# A minibinder on the helical surface of a Digenea MIF4G domain

The surface covered by the binder is built mainly from helices, with nonpolar side chains among polar ones and loops at its margins. It belongs to a MIF4G domain-containing protein from Digenea.

Target sequence: MSLRTTLLEQNLAVAGKWPDDAFFVKKDSTLKKNTAFVKKVRNFLDSQKDALLSEFESLNLSKYVEEVATAIVEAKIKLTDIPFMLKLCSAMYQRYSDFGVLFFDAWKKSFSSHKDLKNTNLSKLRVDLALFADLNTIGIFRDADGIRLLAGQLTLLTANDHDNFSNIGILSSFCRHCSDDWIGVIPRRIR

Starting design: MLKELKQAQKNAEKAYDEYENQGRTKKTSKKLLKENKIFMYYFLKSLEIRKGVKDYSAIEPFLQ

Folding the sequences together gives this model.
Amino acid sequence: MSLRTTLLEQNLAVAGKWPDDAFFVKKDSTLKKNTAFVKKVRNFLDSQKDALLSEFESLNLSKYVEEVATAIVEAKIKLTDIPFMLKLCSAMYQRYSDFGVLFFDAWKKSFSSHKDLKNTNLSKLRVDLALFADLNTIGIFRDADGIRLLAGQLTLLTANDHDNFSNIGILSSFCRHCSDDWIGVIPRRIR
Amino acid sequence: MLKELKQAQKNAEKAYDEYENQGRTKKTSKKLLKENKIFMYYFLKSLEIRKGVKDYSAIEPFLQ
Repeated sequence: MSLRTTLLEQNLAVAGKWPDDAFFVKKDSTLKKNTAFVKKVRNFLDSQKDALLSEFESLNLSKYVEEVATAIVEAKIKLTDIPFMLKLCSAMYQRYSDFGVLFFDAWKKSFSSHKDLKNTNLSKLRVDLALFADLNTIGIFRDADGIRLLAGQLTLLTANDHDNFSNIGILSSFCRHCSDDWIGVIPRRIR
Repeated sequence: MLKELKQAQKNAEKAYDEYENQGRTKKTSKKLLKENKIFMYYFLKSLEIRKGVKDYSAIEPFLQ
């Protein structure tokens, strides 16, 4: 069973059954520790993922859910970091009932700032599209909202490419990413 | 739907290989854009099917 299918099943199971206040009584609400967690997410490095998982388990992030959501969207990650980010987003979704809506709003805000592609960090956009497509497979966005936002960004990129093909690298990277793991197909191997 | 997505994946990969191997010409770029759009249509459609939603206005721009 693929990671994305596993996370989807877990996230669907939690909807409407989020932890109550009693779950958080023994969790650590220290301001300094919560803000440090947010900073680690925003400045994500692969070496920090064990620390992030440990801190997620010990902290009560209830007052920082929006900051965590924004930090994930702002993080400059590599394609190889996406599996961990899917796990972290699912953990946040499963524990904090407001994460899904706040996280979608953060993505919507981030993508709206990219309407003028001339001033956009294309390396980050390339990774963001891949991550956001995968996020649409794990059941944390409402209705068609995530799919519509993704389609809108792809439409923008293809419309700008009819004349000069400046976005063909980003579009091809997106298509190759989405085909490797989506349907349980074994990743492409040359040998 | 899975069959169509897999076929679109293969077609986009073939178009990408042509684009890389033939000097990234206007012809190969146009073909690659076309095949990428077809893949994106089926990918977005597959997301809708798995989630149980329909929003044809979102995916209509990728139809040929």

The binder has three helices and 64 residues, so any higher residue number belongs to the target. Each trial mutates the current lead, initially the starting design, and is compared with it. All structures and outcomes are computed predictions, untested by experiment.

## Helix 2 and its neighbours

In the first trial, F to Y at position 43 produces essentially unaltered predicted binding. On helix 2, F43 lies against A133, F174, C178 and W182, whereas tyrosine keeps C178 and reaches V185. The added hydroxyl seems tolerated, but is not retained.

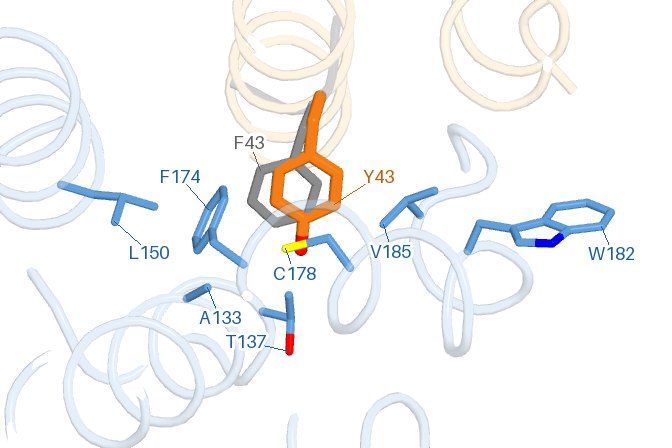
F to Y at position 43 near A133, F174, C178 and V185, with the old side chain gray, the new one orange and target residues blue. Only one of the repeated predictions is pictured each time, with dashes for its possible hydrogen bonds; some don't hold up in repeat predictions, and the text doesn't count them.

With R to N at position 50, the modelled interaction keeps about the strength of the current lead. This helix 2 residue exchanges W182 for P187, and the binder's F62 picks up A151. The long, charged arginine appears dispensable, though it stays.

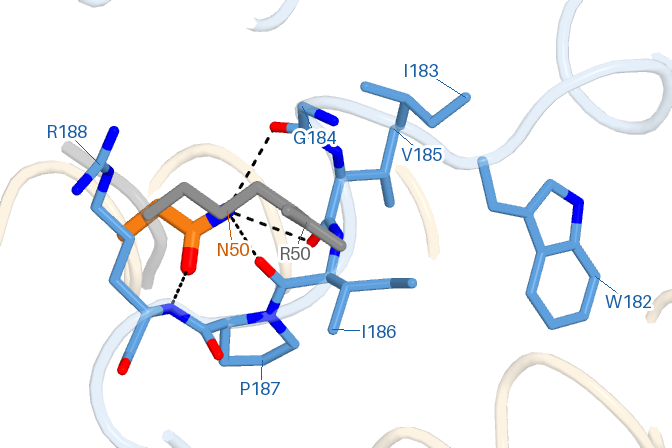
R to N at position 50, with W182 and P187.

Here Q to A at position 9 and S to A at position 46 are examined together. Predicted binding is little affected. On helix 1, A9 only grazes S179, where glutamine rested, and on helix 2, A46 loses the serine's contact with W182. Neither original contact seems to contribute much, and the current lead stands.

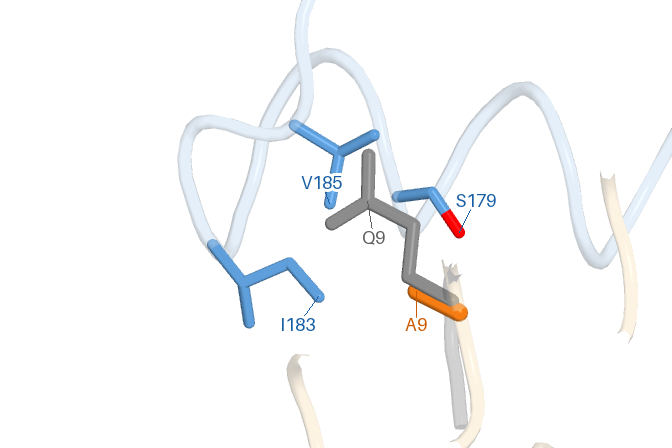
Q to A at position 9, beside S179 and I183.

Changing K to A at position 26 leaves computed binding much as it is. Both side chains merely brush F165 from helix 2, so there is probably little to lose. The lysine remains.

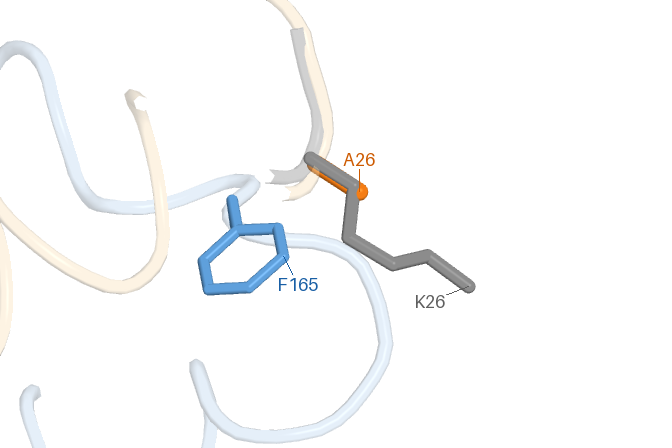
K to A at position 26, beside F165.

Within helix 2, K to F at position 37 with F to H at position 43 decreases predicted affinity, and the pair is dropped. F37 meets T158 as lysine did. H43 keeps C178 and hydrogen-bonds to W182, but leaves A133 and F174. A polar ring may suit this nonpolar patch poorly, although neither mutation is tested alone.

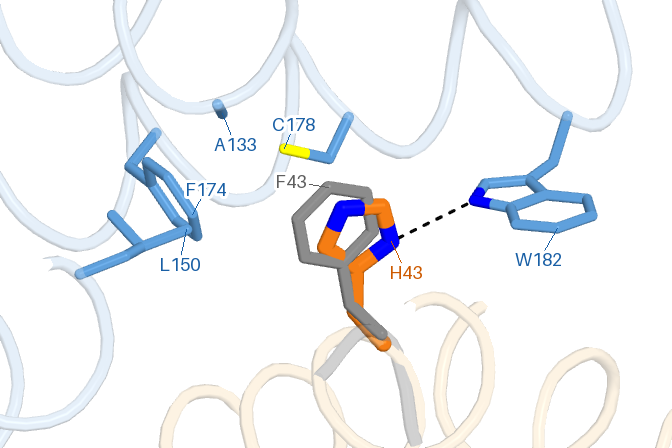
F to H at position 43, among A133, F174, C178 and W182.

## The surface around C175

Q to W at position 9 and M to I at position 40 together produce tighter predicted binding. The tryptophan on helix 1 extends the glutamine's contact with S179 to C175 and R176, while the binder's Y16 lets go of R176. On helix 2, I40 keeps L154 and F174 and trades L171 for C175. A broad ring and a branched side chain may cover this surface more closely, but their contributions cannot be separated. This variant becomes the current lead.

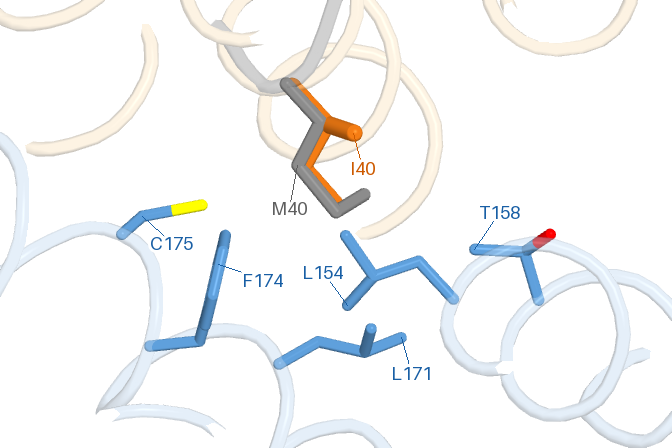
M to I at position 40, with L154, L171, F174 and C175.

With L to D at position 32 and F to L at position 39, both on helix 2, the modelled interaction loses a great deal of strength. D32 hydrogen-bonds to S172 but places a charge against the nonpolar I168, where leucine lay. L39 holds C175 and gains W182, yet gives up C178 and S179, and the binder's W9 loses C175 and R176. Either the charge or the missing ring could be responsible, and both mutations are discarded.

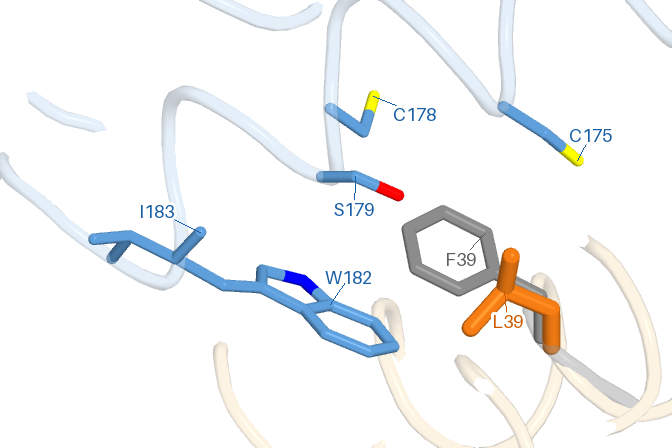
F to L at position 39, with C175, C178, S179 and W182.

## Around I147 and C178

The next trial examines E to L at position 48, on helix 2. Predicted binding is enhanced. Both residues lie against I147, a more natural partner for leucine, and removing a negative charge near D143 may also help. The binder's K51 gains I147 and a hydrogen bond to the D143 backbone, and its F62 gains A151, although the salt bridge from its D55 to R148 disappears. L48 joins the current lead.

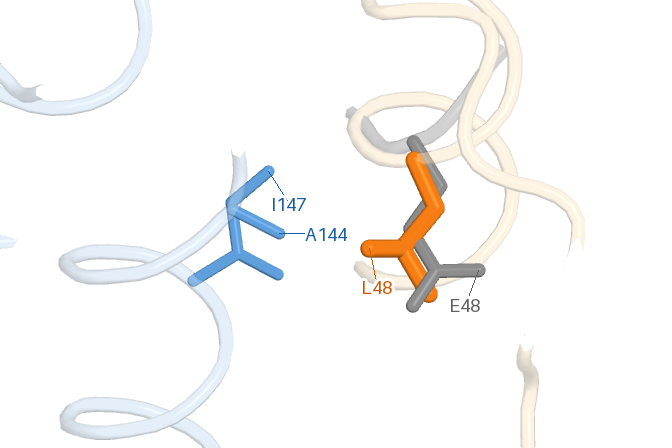
E to L at position 48, beside A144 and I147.

Changing F to V at position 43 leaves expected binding about as it is. Valine keeps C178 and meets W182 while losing A133 and F174, which suggests that a ring is not essential. Since histidine lost the same partners, that loss alone is unlikely to explain the earlier decline. F43 stays.

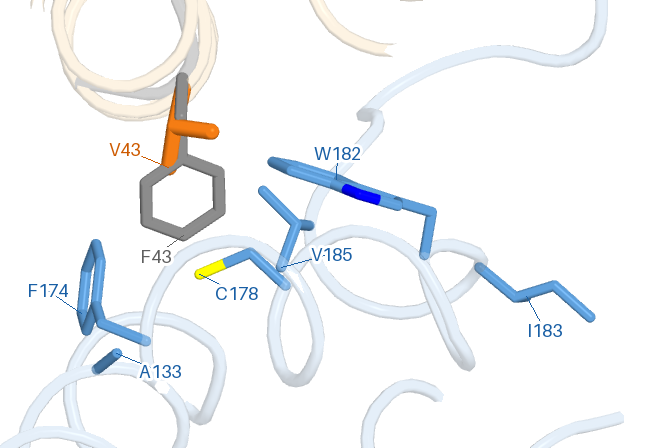
F to V at position 43, with A133, F174, C178 and W182.

Within helix 2, L to I at position 47 does not appreciably alter predicted affinity and is not adopted. Isoleucine keeps I147 and adds T137, while nearby contacts shift both ways, including the loss of F174 by the binder's F43. Either nonpolar isomer seems to serve.

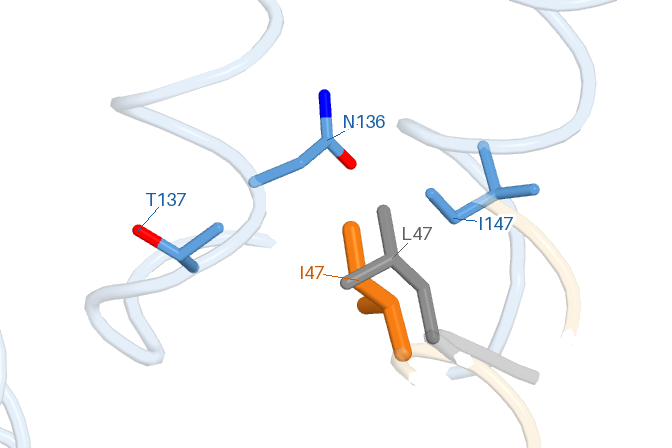
L to I at position 47, with T137 and I147.

F to Y at position 43, now made in the current lead carrying W9, I40 and L48, again produces virtually unaltered computed binding. Of the phenylalanine's partners, tyrosine keeps only C178, the contact shared by every residue tried here. Phenylalanine is kept.

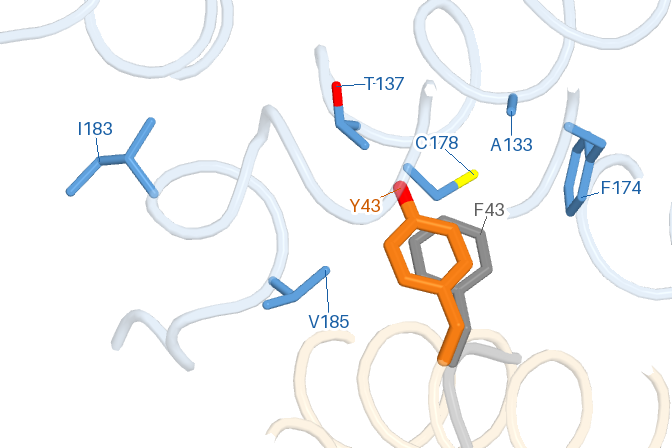
F to Y at position 43, with A133, F174 and C178.

## The loop, helix 3 and the interface margins

The variant with V to L at position 53 roughly keeps the predicted strength of the current lead, without replacing it. The longer loop residue adds D143 to A144, and the binder's R50 hydrogen-bonds to the T137 backbone. Its K51, however, no longer rests on D143 and I147, so gains and losses may cancel.

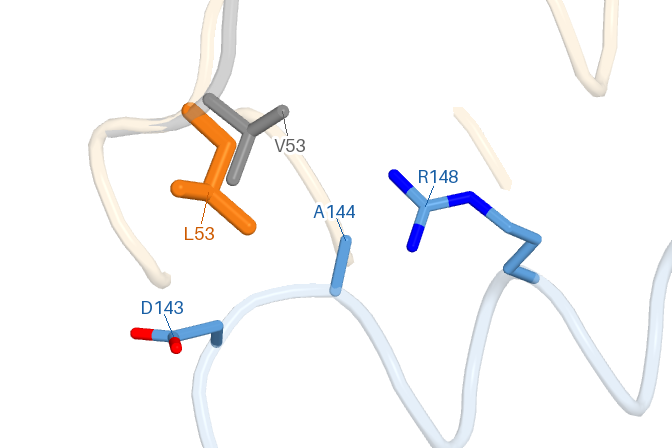
V to L at position 53, beside D143 and A144.

Here A to L at position 58, on helix 3, is examined. Modelled binding is scarcely affected. Leucine settles against R148 and A151, which alanine only skimmed, but the binder's F62 loses A151, K51 loses I147 and V53 loses A144. The extra bulk seems only to redistribute contact, and A58 remains.

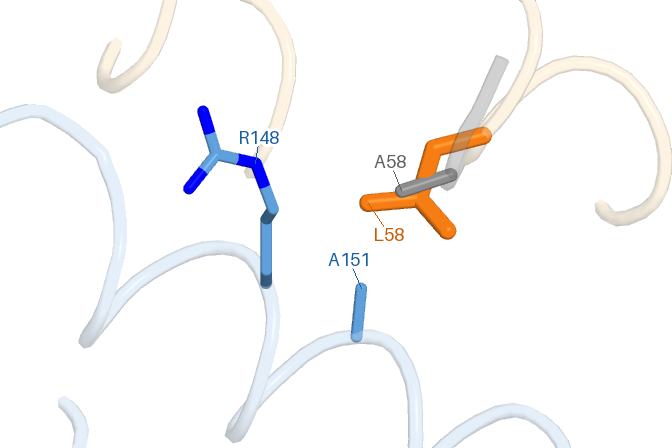
A to L at position 58, with R148 and A151.

Replacing S with K at position 29 leaves predicted binding much the same. Both residues meet F165 from helix 2, and the binder's L33 gains I168. This margin apparently accepts a short or long polar side chain, and serine is retained.

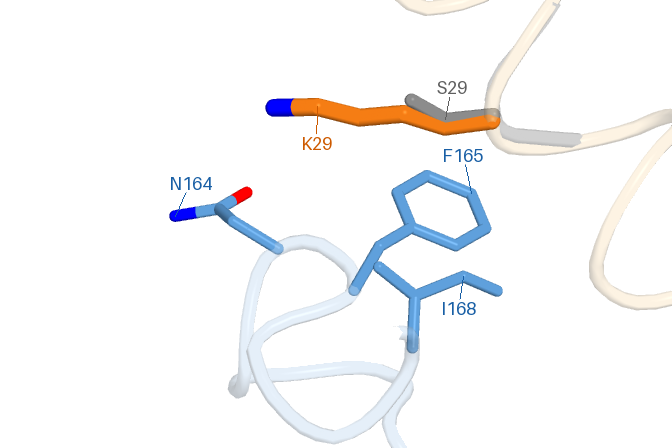
S to K at position 29, near F165 and I168.

Within helix 1, E to Q at position 13 makes no clear difference to expected affinity. Glutamate only grazes R176 and glutamine has no steady partner, so the charge probably contributes little. The binder's W9 gains W182, but the current lead is unchanged.

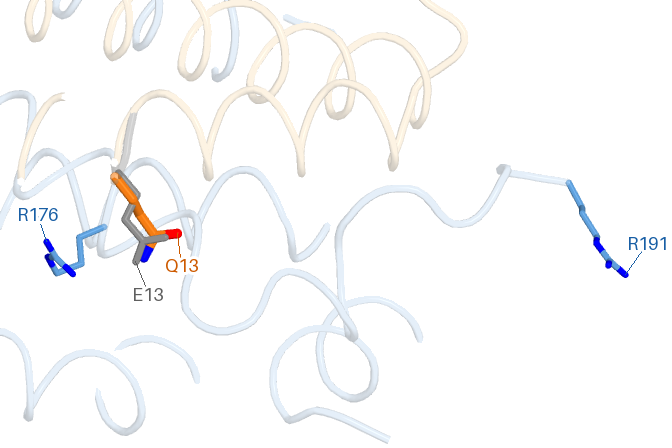
E to Q at position 13, near R176 and R191.

F to L at position 62 produces nearly unaltered predicted binding and is not kept. The ring on helix 3 covers A151, L154, T155 and T158, a patch that leucine hardly reaches. The binder's A58 gains R148, but the contacts do not explain why the loss costs so little.

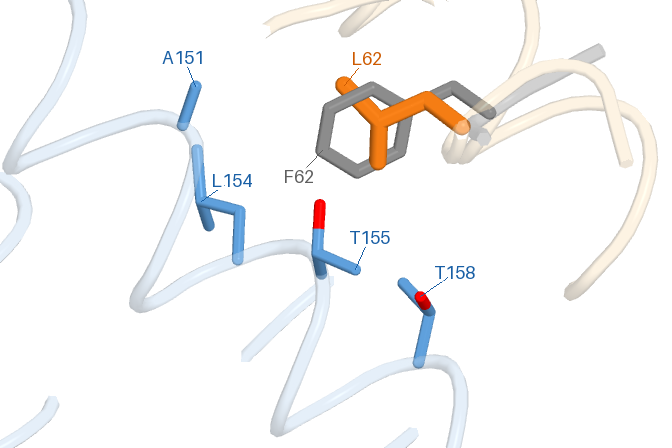
F to L at position 62, with A151, L154, T155 and T158.

With R to Q at position 50 and P to V at position 61, the modelled interaction stays about as strong as the current lead's. Arginine only brushed the target's L8 and T137, whereas glutamine meets I186. On helix 3, valine firms up the proline's faint contact with T155, and the binder's F43 regains W182. These additions appear to matter little, and neither mutation is carried forward.

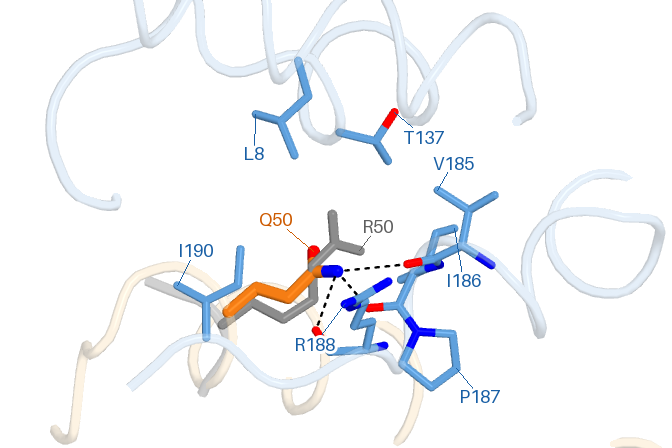
R to Q at position 50, with the target's L8, T137 and I186.

## The whole interface

The best design combines Q to W at position 9, M to I at position 40 and E to L at position 48. Its predicted binding is far better than that of the starting design, and its interface is modelled with confidence.

Final design: MLKELKQAWKNAEKAYDEYENQGRTKKTSKKLLKENKIFIYYFLKSLLIRKGVKDYSAIEPFLQ

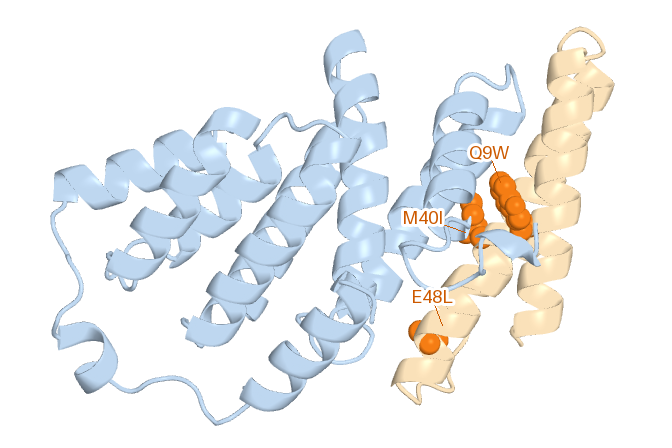
The final complex, with the target pale blue, the binder pale orange and side chains that differ from the start as orange spheres.

The predictions favor a binder whose helix 2 lays nonpolar side chains along this target. The clearest single preference is leucine over glutamate at position 48, against I147. W9 and I40 are favored as a pair around C175, as is keeping L32 on I168 together with F39 on C175, C178 and S179. Position 43 accepts phenylalanine, tyrosine or valine against C178, and position 47 takes leucine or isoleucine against I147. The binder's N36 and K51 supply hydrogen bonds to S172 and to the backbone of F141 and D143, though neither is tested by mutation.

Positions 13, 26, 29, 50, 53, 58, 61 and 62 tolerate the replacements tried, without predicted benefit. The combinations to avoid are D32 with L39 and, less severely, F37 with H43. Each brings a polar group onto nonpolar target surface, and in neither does a new hydrogen bond prevent the predicted loss.